Student: The target, a nuclear transport factor 2 family protein from Streptomycetaceae, ends in a tryptophan that forms part of the binding site.

Its sequence: MKTWTEQPAEADVEDTVRRYFEHLRARRIPEAEQLVDHTYTSVRHVLESLWSGSVEADGIVDGEESPFTAGEWERDFSWLDELALADFSWGHTGSHVYVTITYHERVIEVALSFWIKPTDAGWHLSGPATLW

The starting nanobody: QVQLVESGGGLVQAGGSLRLSCAASGSISIFLKMGWYRQAPGKQREVVATSRLILGPKYADSVKGRFTISRDNDKNTVDLQMNNLKPEDTADYYCRAVRWNSDDRLRYYWGQGTQVTVSS

Folding the sequences together gives this model.
């Protein structure tokens, strides 16, 4: 698990979120899970939400199939290359970051929220929560 | 099993107004998103407006400023107020809702539709 000895700067957290997405795009799921603590979610939950938001932002409504079969990572992940992390918005305490995402230059119907959290082993990034 | 039932469609003159309602058989608070979609003859179904639980309402460009989506938690409905209607708004209108099921998969629900006809 990636940790910091002190509360990380906003830029370092944003870089970590970008690297998280780079791993997802490359199907390096274990590597993505080393950057973010998913205790209350899962990479599957995140990808399911991003897919749903992306399809609807693009105006497609008949493709309601999940990109994932139960228990399998069978779908092509290339659609993630079309996502952009358009904005990082920090809460006033500096512990929460909200990520606005676009697909084909349209804001998708879902946003992500990450948290910085201190532990005995150091500070780590938690989440993301899928905001609908 | 949740069911969605649309009402409020009909025939209206251009420039007129209609209010569509989508009643859910259970609490609408379980839905991450509810929305209205439409399909005109010979066209693909398209999004009109969505009511997202956290991020708020979103509208297709063609209806922005004319249509308003709202949730009524007391009535368990999602309503679409349609003002300044145009002949190009003529379509079947469908309610759709999205929730999590227990295995990290999304589940989608559709109503059977209500028809709106806007005469010139």
């Amino acid at each position: 698990m990636k940790t910091w000895t002190e509360q990380p700067a906003e830029a370092d957290v944003e870089d970590t979120v970008r690297r998280y997405f780079e791993h997802l795009r490359a199907r390096r799921i274990p590597e993505a899970e080393q950057l973010v603590d998913h205790t209350y979610t899962s990479v599957r939950h995140v990808l399911e939400s991003l897919w749903s938001g992306s399809v609807e932002a693009d105006g497609i409504v008949d493709g309601e199939e999940s990109p994932f079969t139960a228990g399998e990572w069978e779908r092509d992940f290339s659609w993630l290359d079309e996502l952009a992390l358009a904005d990082f918005s920090w809460g006033h305490t500096g512990s929460h970051v909200y990520v606005t995402i676009t697909y084909h230059e349209r804001v998708i119907e879902v946003a992500l929220s990450f948290w910085i959290k201190p532990t005995d082993a150091g500070w780590h990034l938690s989440g993301p929560a899928t905001l609908w | 099993q949740v069911q969605l039932v649309e009402s409020g469609g009909g025939l209206v003159q251009a420039g007129g107004s209609l209010r569509l309602s989508c009643a859910a058989s259970g609490s609408i608070s379980i839905f991450l998103k509810m929305g209205w979609y439409r399909q005109a003859p010979g066209k693909q179904r398209e999004v009109v407006a969505t009511s997202r639980l956290i991020l708020g309402p979103k509208y297709a460009d063609s209806v922005k400023g004319r249509f308003t989506i709202s949730r009524d938690n007391d009535k368990n409905t999602v309503d679409l107020q349609m003002n300044n209607l145009k002949p190009e708004d003529t379509a079947d209108y469908y309610c759709r809702a999205v929730r999590w099921n227990s295995d990290d998969r999304l589940r989608y629900y559709w109503g059977q539709g209500t028809q709106v006809t806007v005469s010139s």

How do they meet?

Tutor: All structures and outcomes here are computed, and none is measured. Numbering runs sequentially along each chain, not by an antibody scheme. The nanobody's CDR loops surround that tryptophan, Trp132. CDR3 also lies along the target's helix bearing Arg44, His45, Glu48 and Ser52, while binder lysines and an arginine pair with the target's Glu56 and Glu109. Each design mutates the working design, the best nanobody so far.

Student: In CDR3, Tyr108 hydrogen-bonds to the target's Ser52. Does Y108W leave affinity intact?

Tutor: Yes, predicted affinity is about the same. Tryptophan keeps that bond and adds contact with the target's Glu56, so there seems to be room for a larger ring but little reward. Tyrosine stays.

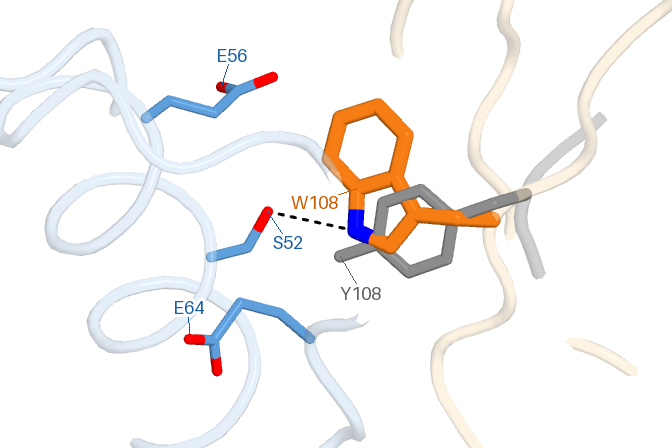
Y108W beside Ser52, Glu56 and Glu64, with the old side chain gray, the new one orange and target residues blue. The close-ups each come from a single predicted structure, whose polar contacts are dashed; a bond that most other predictions lack is treated as absent in the text.

Student: Trp100, also in CDR3, rests against the target's His45 and Glu48. What happens to binding with W100Y?

Tutor: It likely falls sharply, and no reliable complex emerges. The smaller ring may cover too little of the helix.

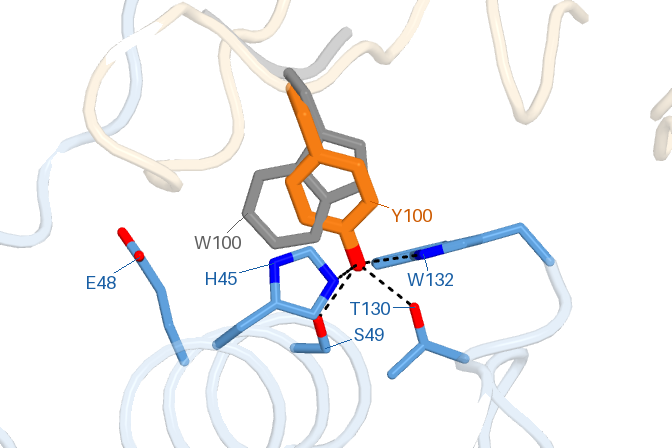
W100Y near the target's His45, Glu48 and Trp132.

Student: Asp104 in that loop lies against the target's Arg44. Does D104M make a better or worse binder?

Tutor: A far worse one, by prediction, with no dependable placement. A short, negative side chain plausibly suits the neighboring arginine better than a long, greasy one.

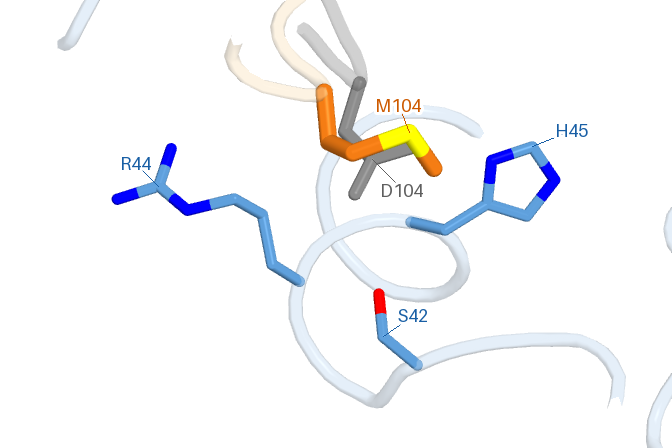
D104M near the target's Ser42, Arg44 and His45.

Student: In CDR2, Ile54 touches the target's Trp132 and bonds to it backbone to backbone, while Lys58 binds Glu109 and the Val107 backbone. CDR3's Arg105 sits near the like-charged target Arg44. Does affinity survive I54F+K58Y+R105N?

Tutor: No, predicted affinity drops steeply and the binding mode becomes uncertain. Removing a possible repulsion sounds helpful, but a salt-bridging lysine goes too, and the effects cannot be separated.

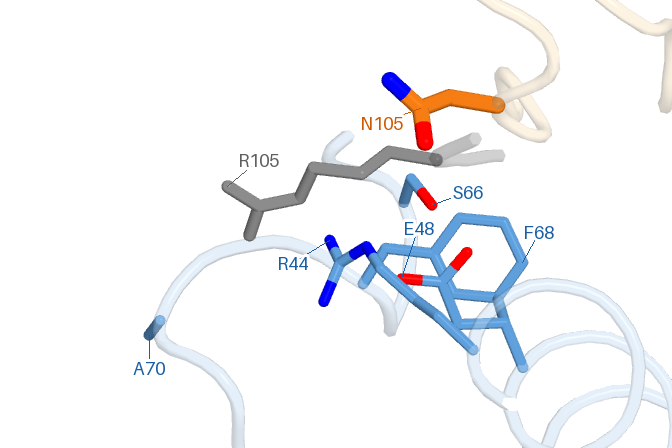
R105N near the target's Arg44, Glu48 and Ser66.

Student: Arg96, at the base of CDR3, forms a salt bridge with the target's Glu56. What happens with R96K?

Tutor: Binding likely goes up. Lysine keeps the bridge and adds a hydrogen bond to the target's Asp62 backbone. Binder Tyr37 gains packing against Glu56, and Val98 against Trp132. The slimmer cation may let its neighbors settle closer in this setting. This becomes the working design.

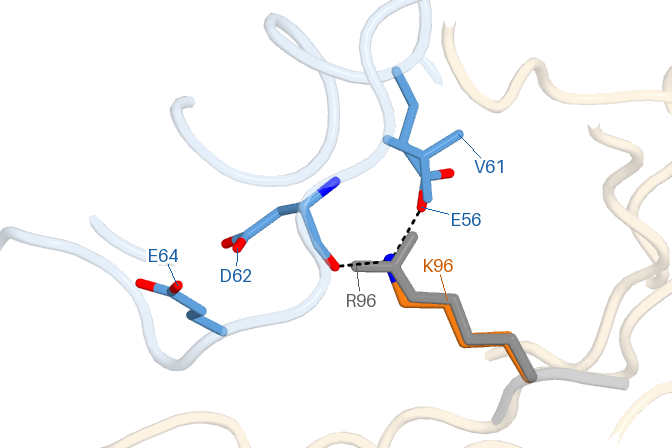
R96K among the target's Glu56, Val61 and Asp62.

Student: CDR2's Leu55 touches the target's Val110, Leu131 and Trp132, sharing a backbone bond with the last. Lys58 holds Glu109 and Val107, and Trp100 covers His45 and Glu48. Is L55F+K58M+W100H better or worse?

Tutor: Worse, in the prediction. Phe55 keeps the backbone bond but touches Ala111 and Leu131. Met58 merely leans on Glu109, and His100 hydrogen-bonds to His45 while losing Glu48. The missing salt bridge may matter, though any of the three could contribute.

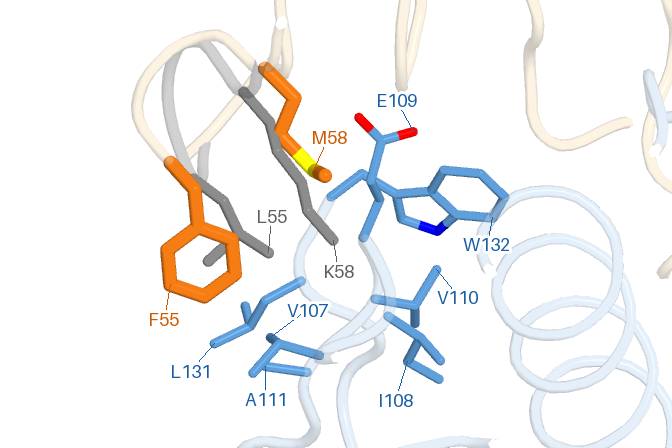
L55F and K58M near the target's Val107, Glu109, Leu131 and Trp132.

Student: Take Lys58 alone, with its bonds to the target's Glu109 and Val107. Does K58L preserve affinity?

Tutor: No, predicted affinity drops. Leucine still touches Glu109 but makes neither bond. Together with the methionine variant, this suggests that the charged tip supplies something hydrocarbon cannot.

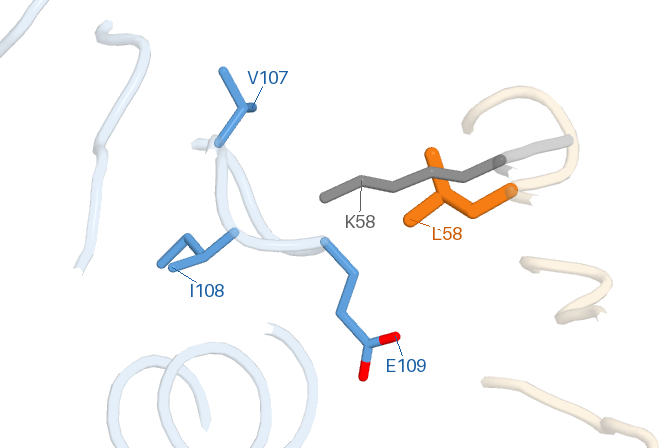
K58L beside the target's Val107, Ile108 and Glu109.

Student: Ile54 adjoins the target's Trp132, and Asp104 now hydrogen-bonds to His45. CDR3's Leu106 touches Glu48 and Trp132, with a backbone bond to Glu48. What does I54L+D104A+L106S do?

Tutor: Binding likely plunges, and the complex cannot be placed with confidence. Lost hydrophobic cover and a lost polar contact are both plausible causes, but neither is isolated.

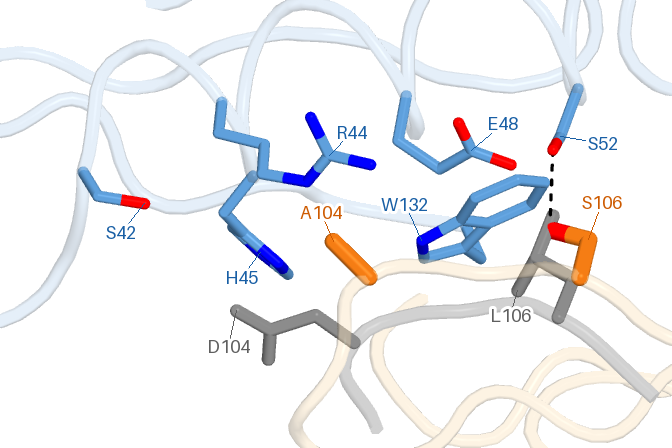
D104A and L106S near the target's Arg44, His45, Glu48 and Trp132.

Student: Asp103 in CDR3 has no lasting contact with the target. Better or worse with D103L?

Tutor: It is predicted to be worse. Leucine finds no partner either, so the contacts don't explain it. Aspartate may help shape the loop.

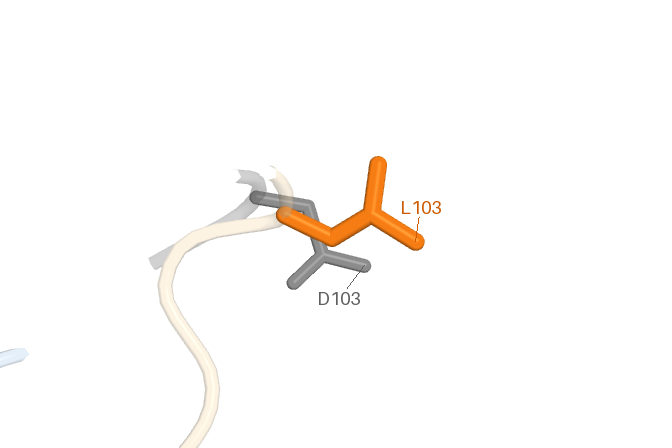
D103L, with no target residue close enough to draw.

Student: CDR1's Leu32 and CDR2's Arg52 both touch the target's Trp132. Arg52 also binds Glu109 by charge and a hydrogen bond, and Tyr108 bonds to target Ser52. Does affinity hold with L32Y+R52A+Y108R?

Tutor: No, it is expected to fall heavily, with no trustworthy arrangement. Alanine cannot span tryptophan and glutamate as arginine does, but the other mutations may share responsibility.

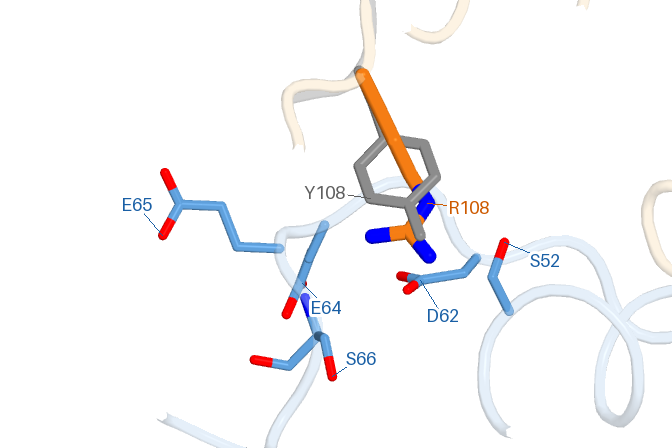
Y108R, laid onto the earlier design's pose, near the target's Ser52, Asp62 and Ser66.

Student: Ile54 and Val98 flank the target's Trp132, while Arg105 only grazes Glu48, Ser66, Phe68 and Thr69. What happens with I54T+V98T+R105G?

Tutor: Binding likely drops a long way, leaving the docking unresolved. Threonines put polar groups beside the indole ring, and glycine may loosen CDR3. Either could hurt.

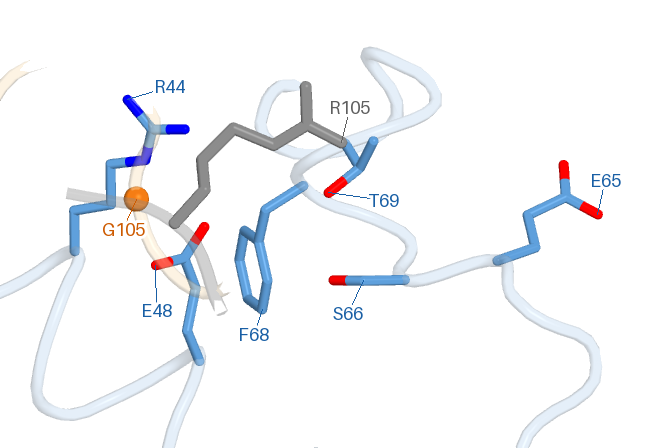
R105G near the target's Glu48, Ser66, Phe68 and Thr69.

Student: Leu32 touches the target's Trp132, Arg52 spans it and Glu109, and CDR2's Leu53 just brushes it. Is L32D+R52W+L53G better or worse?

Tutor: Far worse, as modelled, with no convincing complex. Together they add negative charge and remove positive charge at an acidic site, which probably suits it poorly.

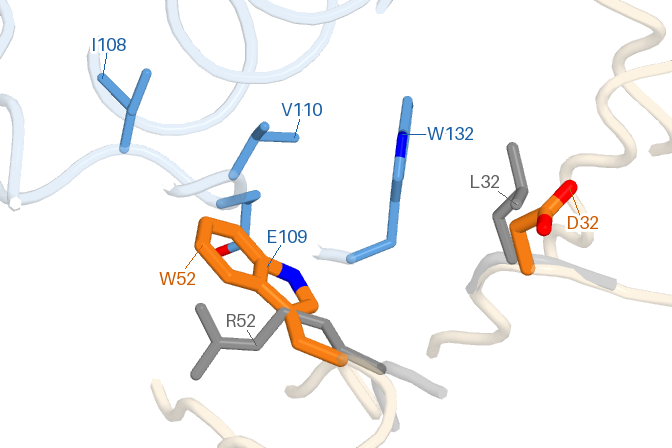
R52W and L32D, laid onto the earlier design's pose, near the target's Glu109 and Trp132.

Student: Arg105 only skims the target around Glu48 and Ser66. Does R105P leave affinity intact?

Tutor: No, predicted affinity falls sharply, and no clear binding mode remains. Proline removes the charge and restricts the backbone just before binder Leu106, and either might unsettle the loop.

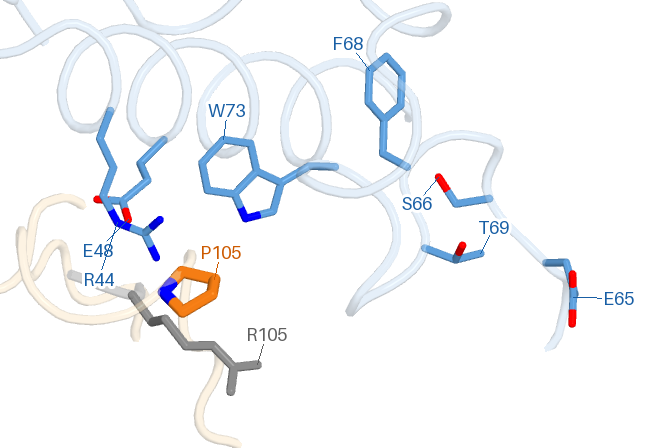
R105P near the target's Arg44, Glu48, Ser66 and Phe68.

Student: And what happens if R105Y replaces that same glancing arginine?

Tutor: Binding likely goes far down, although a complex is still modelled. Tyrosine grazes the target's Arg44, Glu48 and Ser66, and binder Asp104 gains a backbone bond to Arg44. These contacts don't explain the loss. Every replacement tried here removes positive charge, so longer-range attraction may matter.

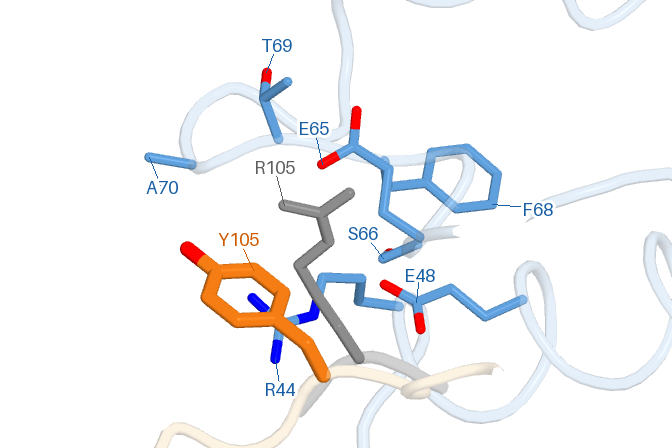
R105Y near the target's Arg44, Glu48 and Ser66.

Student: Leu32 touches the target's Trp132, Lys96 binds Glu56 and Asp62, and CDR3's Asn101 has no regular partner. Does L32P+K96R+N101D make a better or worse binder?

Tutor: A better one, by prediction. Pro32 still touches Trp132, and binder Trp100 now reaches it too. Arg96 keeps the Glu56 bridge but loses Asp62, while Asp101 stays unpartnered. Since lysine was preferred at 96 earlier, the gain may come from the other mutations or from the combination. All three enter the working design.

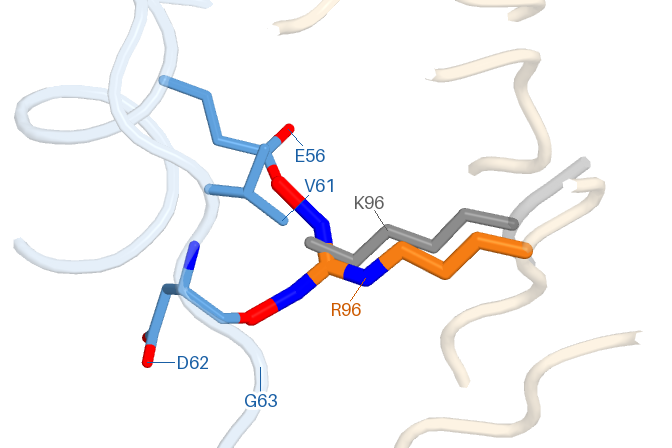
K96R near the target's Glu56, Val61 and Asp62.

Student: Lys33 in CDR1 forms salt bridges with the target's Glu56 and Glu109 and touches Trp132. Does K33A leave affinity intact?

Tutor: No, predicted affinity actually increases. Alanine keeps the Trp132 contact, and the neighbors rearrange. Binder Thr50 moves its hydrogen bond from Glu109 to Glu56, and Lys58 gains a bridge to Glu56, although Tyr37 loses its bond there. Lys33 may have been crowding a spot where other cations can serve the glutamates. The mutation is kept.

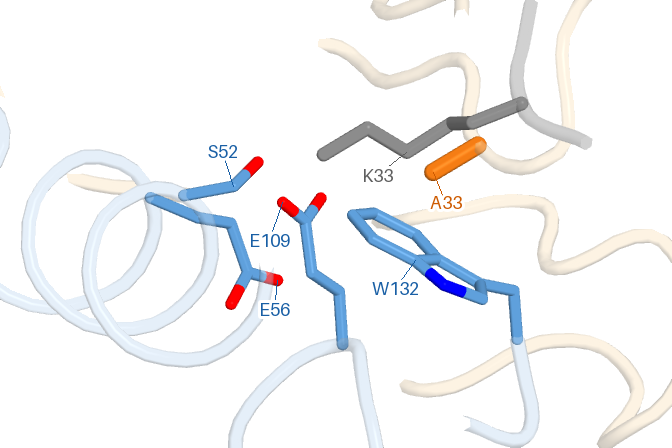
K33A among the target's Ser52, Glu56, Glu109 and Trp132.

Student: Which design is best overall?

Tutor: This one, carrying L32P+K33A+N101D relative to the start. It is predicted to bind far better, with moderate confidence in the interface.

Its sequence: QVQLVESGGGLVQAGGSLRLSCAASGSISIFPAMGWYRQAPGKQREVVATSRLILGPKYADSVKGRFTISRDNDKNTVDLQMNNLKPEDTADYYCRAVRWDSDDRLRYYWGQGTQVTVSS

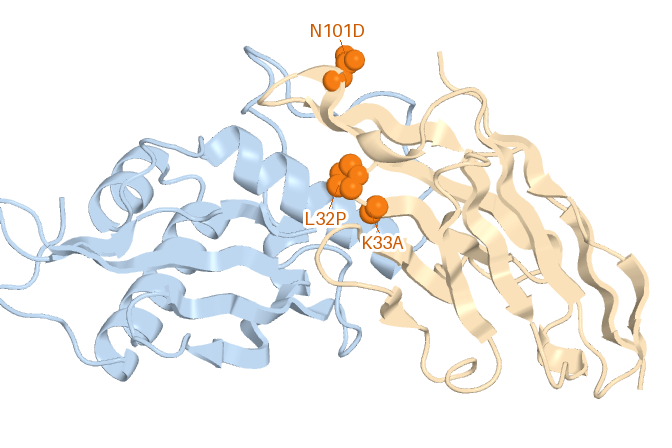
The final complex, with the target pale blue, the binder pale orange and side chains that differ from the start as orange spheres.

Student: So what does this target want from a binder?

Tutor: The predictions favor a largely nonpolar enclosure for its Trp132, built from binder Pro32, Ala33, Ile54, Leu55, Val98, Trp100 and Leu106, with backbone bonds from positions 54 and 55. Many of these were changed only in groups, so their individual worth is uncertain.

For the target's Glu56 and Glu109, they favor well-placed positive charges, with Lys58 bridging to the first and Arg96 to the second in the final model, and Arg52 alongside. Position 33 does better small. Along the target's helix, they favor tryptophan at binder position 100, aspartate at 104 and a hydrogen-bonding aromatic at 108.

They disfavor greasy replacements for Lys58, Asp103 or Asp104, a smaller ring at 100, and giving up Arg105, however slight its contacts look.